# Paired mutations in a minibinder against Universal stress protein E

The target is Universal stress protein E from Enterobacterales, and the binder is a 63-residue minibinder.

Target sequence: MAMYQNMLVVIDPNQDDQPALRRAVYLHQRIGGKIKAFLPIYDFSYEMTTLLSPDERTAMRQGVISQRTAWIHEQAKYYLNAGVPIEIKVVWHNRPFEAIIQEVISGGHDLVLKMAHQHDRLEAGDFYANGLASVTQMPKPGVDGERPVVAGRRQGAGGGESRQ

Starting binder sequence: MYEFYFFSLRDFTVILIKDENGEKRVALIPHLDEDDEDDEEILELLEKVREESEKIAEEVFSN

Co-folded model of the target and the binder:
Amino acid sequence: MAMYQNMLVVIDPNQDDQPALRRAVYLHQRIGGKIKAFLPIYDFSYEMTTLLSPDERTAMRQGVISQRTAWIHEQAKYYLNAGVPIEIKVVWHNRPFEAIIQEVISGGHDLVLKMAHQHDRLEAGDFYANGLASVTQMPKPGVDGERPVVAGRRQGAGGGESRQ
Amino acid sequence: MYEFYFFSLRDFTVILIKDENGEKRVALIPHLDEDDEDDEEILELLEKVREESEKIAEEVFSN
Repeated sequence: MAMYQNMLVVIDPNQDDQPALRRAVYLHQRIGGKIKAFLPIYDFSYEMTTLLSPDERTAMRQGVISQRTAWIHEQAKYYLNAGVPIEIKVVWHNRPFEAIIQEVISGGHDLVLKMAHQHDRLEAGDFYANGLASVTQMPKPGVDGERPVVAGRRQGAGGGESRQ
Repeated sequence: MYEFYFFSLRDFTVILIKDENGEKRVALIPHLDEDDEDDEEILELLEKVREESEKIAEEVFSN
């Protein structure tokens, strides 16, 4: 019956300070629950090089994932030492907004904390560009802003998803 | 085989989800600007938005 017990925190890869994580810890102190510190990353240099075999490329991806995981652990170390239940997850994904939606669905998260500078990691325009909601128009905010935008299914109809 | 919809309110982005078993749930993304906002204010808004979002999820997934 308790809500918001499974928080997803989107880590900002461009700075050490993580205000969204700090907010999730504050909420944890008030209402309990666990936190997943989540970072989707992608590096075209590693994917486009012809100098590495497929096995070497996979090993390089895992090394980058491990380095970023350790970096997030360093940002969260005082919370972890204080017993805050934080799981760290770094994934290789070329579309951060799709990665967030997939993680919310697969991880059963009901609250997502992400800093809004600005805006809109899940704005309808991003989904239209990725083909998930290409046929649905979102009303202007403040008029019918509560009407859903149809995002369809897991299959990437507009070519927005490269995997199937 | 999950379905989802999303939309933005002034202070929240709402994700409506119907999983492969047909179970419906809501995920909320508050629009955070600063880390010094009152935690009590956020909790009050989360509760209100959750209730409205659950009603919308029933409407959307029943059509």

All structures here are computed, and so are the changes in binding, which reflect how a structure prediction model scores each variant's interface; nothing was measured.

## Trial 1: p.Ala27Gly/p.Glu34Gln

The starting design serves as the first template. Binder Ala27, in the third strand, rests against the target's Asp110, while Glu34, in the following loop, only grazes Met115. With both mutations in place, predicted binding is far weaker, and the template stays. The model no longer settles on a reliable placement, so no new contacts can be read. Glycine is more flexible than alanine and may loosen the strand, though the pair leaves each share unknown.

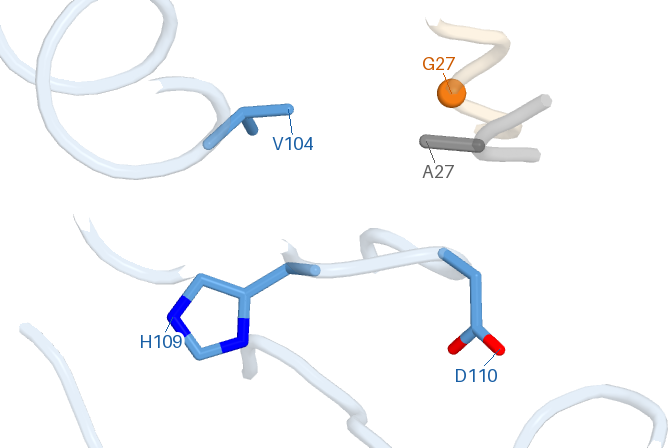
Close-up of p.Ala27Gly, with the old side chain gray, the new one orange and the target's Val104, His109 and Asp110 blue. Only one of the repeated predictions is pictured each time, with dashes for its possible hydrogen bonds; the discussion ignores those that don't recur across predictions.

## Trial 2: p.Leu9Met/p.Ile15Val

Leu9, in the first strand, lightly meets the target's Gly145 and Glu146. Ile15, in the second strand, lies against Ile101. The double mutant ranks far lower than the template, which is kept. Again the binder has no dependable predicted position. Both replacements remain nonpolar, and the contacts do not explain so large a drop.

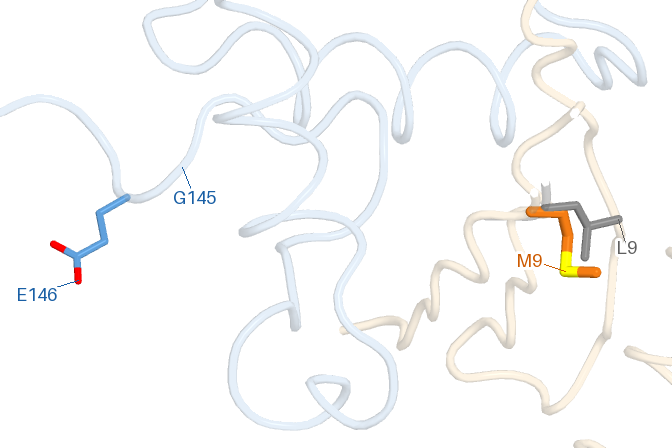
Close-up of p.Leu9Met beside the target's Gly145 and Glu146.

## Trial 3: p.Leu28Ile/p.Ile42Thr

Leu28, in the third strand, touches the target's Tyr4 and pairs through its backbone with Asp110 and Val112. Ile42, in the helix, sits at the edge of Arg23. Together the mutations are predicted to boost binding, and this variant becomes the template. Ile28 and Thr42 keep the contacts of their predecessors. Elsewhere, binder Met1 reaches Arg153 and Asp38 forms a salt bridge with Arg23, while Leu43 loses Ile31 and Leu46 loses Leu111. The new pairing of opposite charges may contribute to the gain.

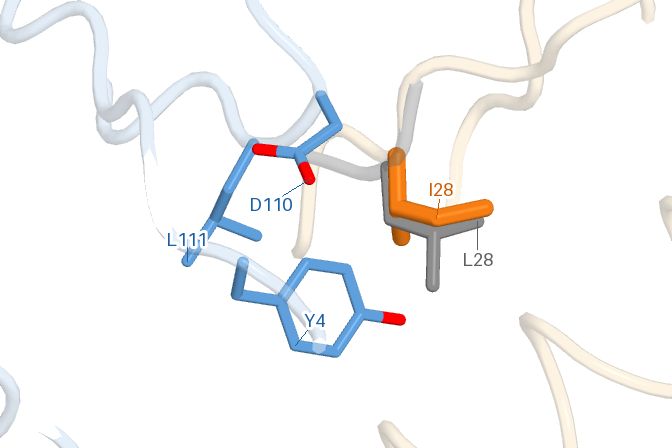
Close-up of p.Leu28Ile, with the target's Tyr4, Asp110 and Leu111 drawn.

## Trial 4: p.Phe6Arg/p.Ile29Leu

Phe6, in the first strand, lies among the target's Leu122, Phe127 and Val150. Ile29, in the third strand, covers Val112. Predicted affinity is far lower with both mutations, so the template is unchanged. No trustworthy pose remains to show where Arg6 or Leu29 would go. A charged arginine probably suits this nonpolar pocket poorly, whereas Ile29Leu is a milder change; the trial does not separate them.

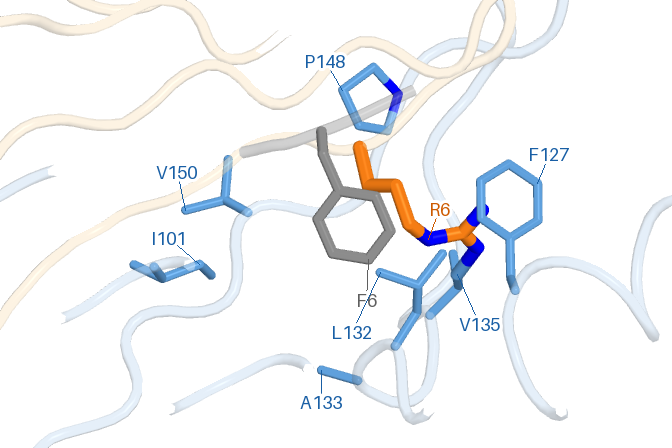
Close-up of p.Phe6Arg, with the target's Ile101, Phe127, Leu132, Ala133, Val135, Pro148 and Val150 drawn.

## Trial 5: p.Tyr2Phe/p.Leu43Ala

Tyr2, in the loop at the start of the binder, contacts the target's Ile105 and Arg154. Leu43, in the helix, contacts Leu27. This pair is predicted to diminish binding severely, and the template holds. The model cannot place the variant with confidence. Alanine offers Leu27 less nonpolar surface than leucine does, which may matter, but the loss of tyrosine's hydroxyl group could also play a part.

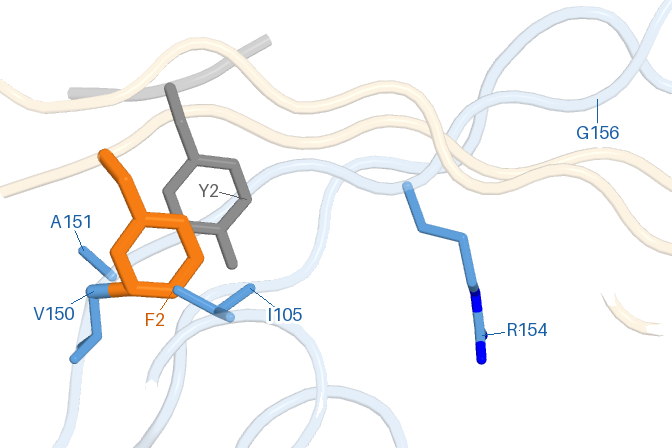
Close-up of p.Tyr2Phe, with the target's Ile105, Val150, Ala151, Arg154 and Gly156 drawn.

## Trial 6: p.Arg25Met/p.Leu43Val

Arg25, in the third strand, uses its side chain to hydrogen-bond the target's backbone at Val104, Ile105 and His109, and it also touches Gly108. Leu43 again starts from its contact with Leu27. Predicted binding is far weaker, and the template remains. Here the pose is still readable: Met25 touches Val104, Ile105 and Gly108 but makes none of the hydrogen bonds, and Val43 only skims Tyr26 and Leu27. Binder Tyr2 gains Ile101, while Phe4 loses Ile105. Nonpolar methionine cannot stand in for arginine's polar contacts, a likely part of the cost.

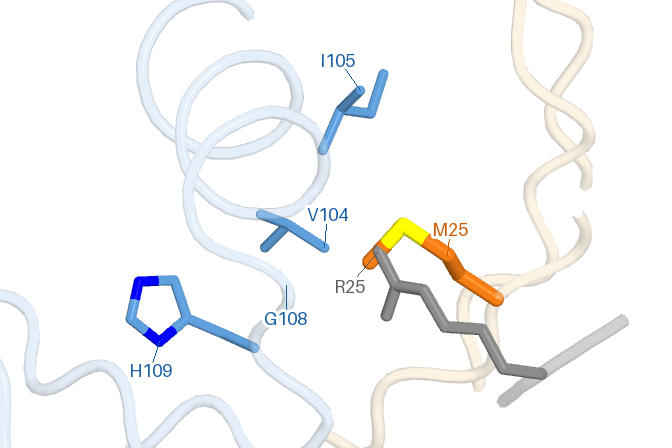
Close-up of p.Arg25Met, with the target's Val104, Ile105, Gly108 and His109 drawn.

## Trial 7: p.Glu20Arg/p.Glu51Arg

Glu20, in a loop, brushes the target's Gly156 and Ala157. Glu51, in the helix, has no lasting contact. The variant ranks lower than the template, which is retained. Neither new arginine holds onto the target. Binder Phe6, Phe7 and Ile28 gain Ile101, Val149 and Leu111 respectively, but Arg25 loses its bond to His109 and Asp38 loses its salt bridge with Arg23. Those polar losses may outweigh the nonpolar gains.

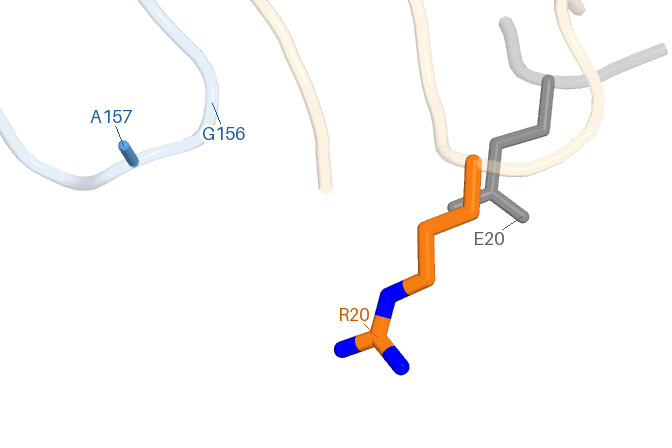
Close-up of p.Glu20Arg beside the target's Gly156 and Ala157.

## Trial 8: p.Met1Lys/p.Asp38Tyr

Met1, at the binder's start, touches the target's Arg153. Asp38, in the loop before the helix, forms a salt bridge with Arg23 and also meets Tyr26. With the two mutations, predicted affinity is far lower, and the template carries on. No clear pose emerges. Tyrosine lacks the negative charge that aspartate offers Arg23, a plausible source of loss, although Lys1 also brings a positive charge towards Arg153.

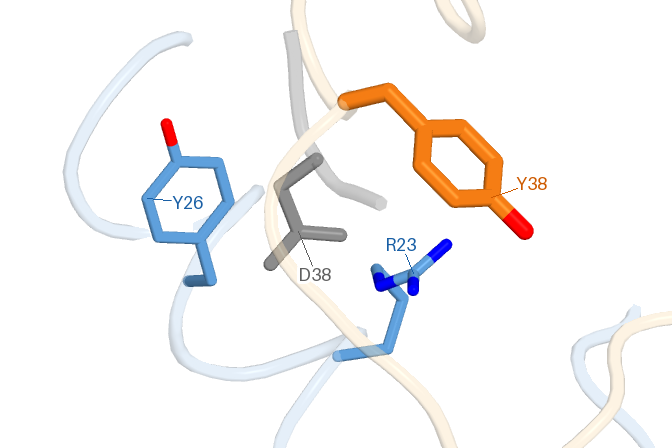
Close-up of p.Asp38Tyr, with the target's Arg23 and Tyr26 drawn.

## Trial 9: p.Leu9Tyr/p.Glu40Asp

In the template, Leu9 grazes the target's Lys140, and Glu40, in the helix, forms a salt bridge with Arg30. Binding is predicted to be weaker after the double change, so the template stays. Tyr9 now grazes Asp144, and Asp40 preserves the salt bridge. Binder Phe7, Ile28 and Leu43 even gain contacts, with Val149, Leu111 and Ile31. Nothing in this pattern accounts for the decline.

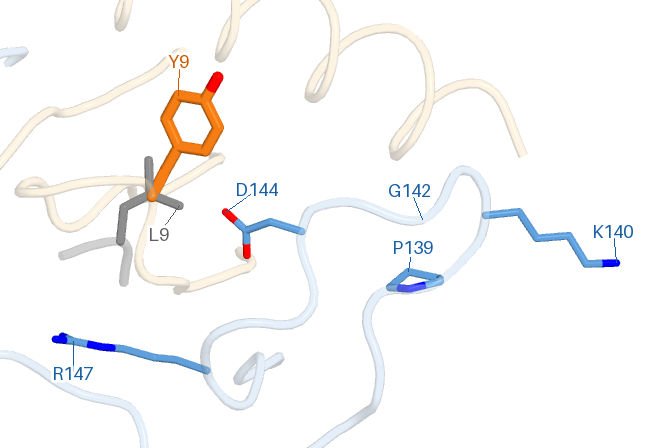
Close-up of p.Leu9Tyr, with the target's Pro139, Lys140, Gly142, Asp144 and Arg147 drawn.

## Trial 10: p.Arg25Asn/p.Asp38Glu

Both starting residues are polar anchors: Arg25 hydrogen-bonds the target's backbone at Val104, Ile105 and His109, and Asp38 pairs with Arg23. The mutant ranks far below the template, which is not replaced. Its pose is too uncertain to assign contacts. Asparagine is shorter than arginine and uncharged, so it may fail to recover those bonds; Glu38 keeps the negative charge, but its effect cannot be isolated.

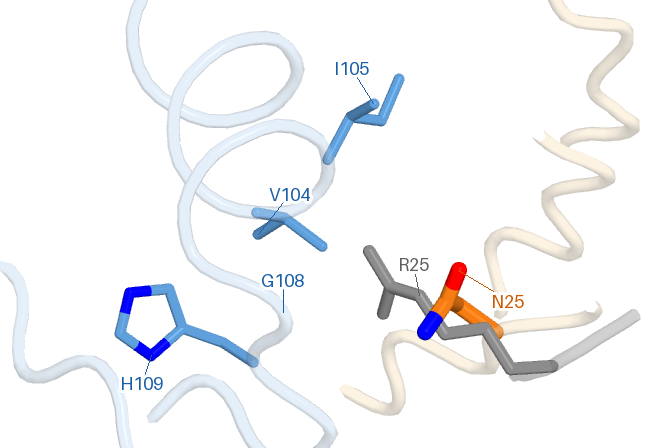
Close-up of p.Arg25Asn laid onto the earlier design's pose, with the target's Val104, Ile105, Gly108 and His109 drawn.

## Trial 11: p.Ser8Asn/p.Pro30Ala

Ser8, in the first strand, skims the target's Leu122, Lys140 and Arg147. Pro30, in the third strand, rests against Leu111 and Leu113. This combination is predicted to boost binding and supplies the new template. The pose shifts: Asn8 skims Phe127, Tyr128 and Ala129, and Ala30 forms backbone hydrogen bonds with Val112 and Lys114. Nearby, Ile28 gains Leu111, Ile29 gains Lys114, and His31 hydrogen-bonds Lys114. Alanine lacks proline's backbone-restricting ring, which probably helps the strand pair with the target.

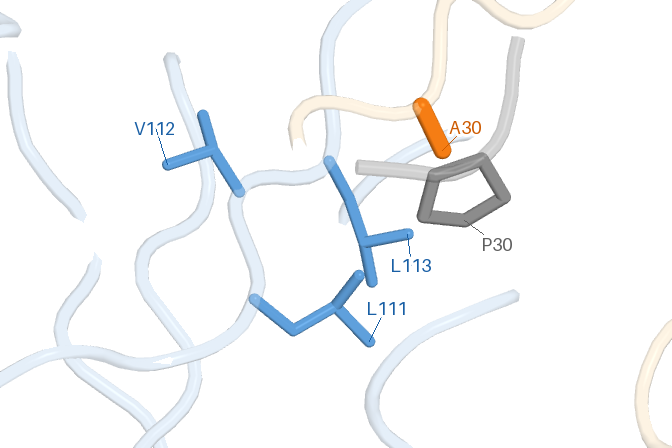
Close-up of p.Pro30Ala, with the target's Leu111, Val112 and Leu113 drawn.

## Trial 12: p.Phe4Leu/p.Glu40Arg

Phe4, in the first strand, now contacts the target's Ile105, Met138 and Val150, while Glu40 keeps its salt bridge with Arg30. Predicted affinity is essentially unchanged, and the template is kept. In a shifted pose, Leu4 meets Ile105, Phe127, Ala133 and Val135 and pairs through its backbone with Ser134 and Thr136. Arg40 bonds Tyr26 through its backbone, but the salt bridges from positions 40 and 38 are gone. The lost charge pairs may offset the new strand contacts.

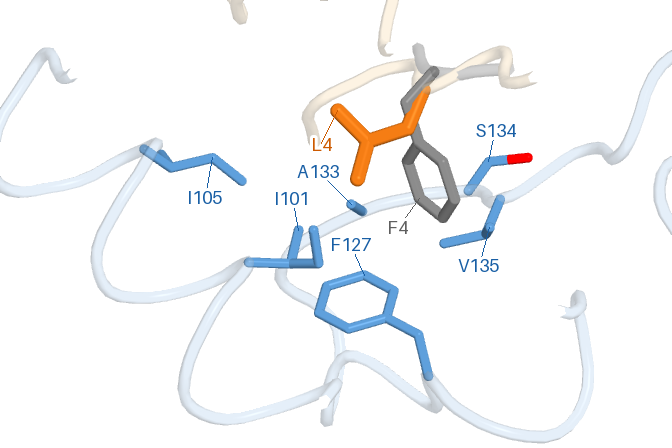
Close-up of p.Phe4Leu, the old binder laid onto the new pose, with the target's Ile101, Ile105, Phe127, Ala133, Ser134 and Val135 drawn.

## Trial 13: p.Phe4Leu/p.Leu32Ile

Phe4 starts from the same three contacts. Leu32, in the third strand, covers the target's Ala20, Arg23, Leu113, Lys114 and Met115, and its backbone pairs with Lys114 and Ala116. Predicted binding is stronger, and the double mutant becomes the template. Leu4 now touches only Val135. Ile32 keeps every earlier contact and adds Pro19, while Arg25 loses Gly108 and its bond to His109. Isoleucine's nonpolar side chain suits the mixed patch beneath it, a possible contributor, though the overall pose also shifts.

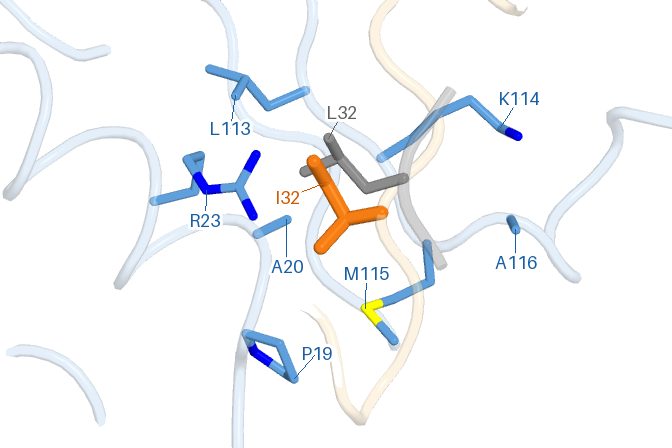
Close-up of p.Leu32Ile, with the target's Pro19, Ala20, Arg23, Leu113, Lys114, Met115 and Ala116 drawn.

## Trial 14: p.Glu37Leu/p.Arg50Gly

Glu37, in the loop before the helix, barely meets the target's Arg23. Arg50, in the helix, lies over Met3 and Tyr4. The variant ranks level with the template, which stays. Leu37 and Gly50 form backbone hydrogen bonds with Arg23 and Tyr4. Arg25 regains His109 and Asp39 pairs with Arg23, but Asp38 gives up that salt bridge and Glu34 loses its bond to Gln15. These exchanges may roughly cancel.

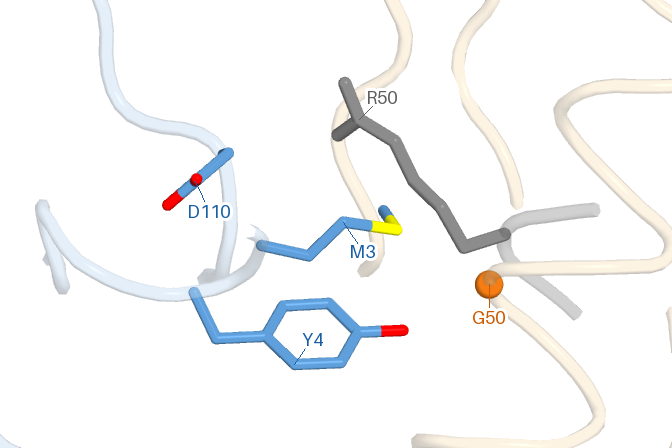
Close-up of p.Arg50Gly, with the target's Met3, Tyr4 and Asp110 drawn.

## Trial 15: p.Phe7Tyr/p.Arg50Gly

Phe7, in the first strand, has no lasting contact in the template; Arg50 covers the target's Met3 and Tyr4 as before. The pair is predicted to diminish binding, leaving the template in place. Yet Tyr7 gains Met138 and Pro141, Gly50 makes its backbone bond to Tyr4, and binder Thr13 reaches Leu122. The added contacts do not explain the loss.

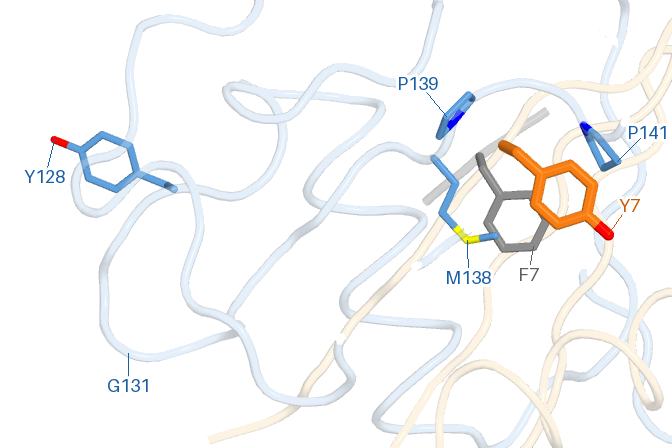
Close-up of p.Phe7Tyr, with the target's Tyr128, Gly131, Met138, Pro139 and Pro141 drawn.

## Trial 16: p.Ala30Glu/p.Glu34Met

Ala30 pairs through its backbone with the target's Val112 and Lys114. Glu34 hydrogen-bonds Gln15 and touches Met115, but sits near the like charge of Asp17. Predicted binding is about equal to the template's, so no replacement follows. Glu30 keeps the backbone pairing and adds a salt bridge with Arg23, while Met34 touches Pro19 and Met115. Ile32 loses Pro19 and Lys114, and Leu46 loses Leu111. The new charge pair may be balanced by these losses.

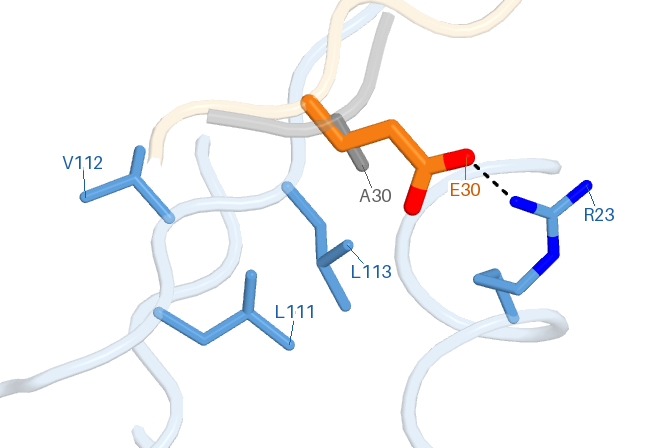
Close-up of p.Ala30Glu, with the target's Arg23, Leu111, Val112 and Leu113 drawn.

## The resulting design

The best design overall is the variant from trial 13, with far stronger predicted binding than the start. It carries p.Phe4Leu/p.Ser8Asn/p.Leu28Ile/p.Pro30Ala/p.Leu32Ile/p.Ile42Thr.

Final binder sequence: MYELYFFNLRDFTVILIKDENGEKRVAIIAHIDEDDEDDEETLELLEKVREESEKIAEEVFSN

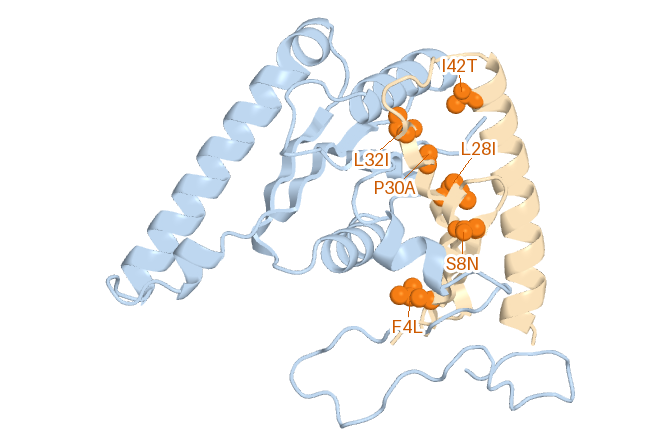
The whole final complex, with the target pale blue, the binder pale orange and the side chains that differ from the start shown as orange spheres.

## What this target wants from a binder

The predictions favor a third binder strand, positions 28 to 32, that pairs with the target's strand from Asp110 to Ala116. Isoleucine works well at 28 and 32, where the side chains meet nonpolar neighbors. Position 30 benefits from a residue that permits backbone pairing: alanine does, and glutamate keeps the pairing without a net gain. Proline is best avoided there, although its replacement was tested alongside Ser8Asn.

Arginine at position 25 looks valuable for its side-chain bonds to the target's backbone. Methionine and asparagine both accompany large predicted losses, each with a second mutation. Aspartate at 38 offers a negative charge to the target's Arg23; Tyr38 and Glu38 also fare badly, but only in pairs. A neighboring aspartate, at 39, can sometimes take over that contact.

On the helix, leucine at 43 appears to suit the nonpolar surface around Leu27 better than alanine or valine, again with paired changes clouding the evidence. Arg50 can become glycine without a clear benefit. In the first strand, position 4 accepts leucine, while position 6 should probably stay nonpolar. Contact counts alone are a poor guide: several variants gain contacts and still fall in predicted binding.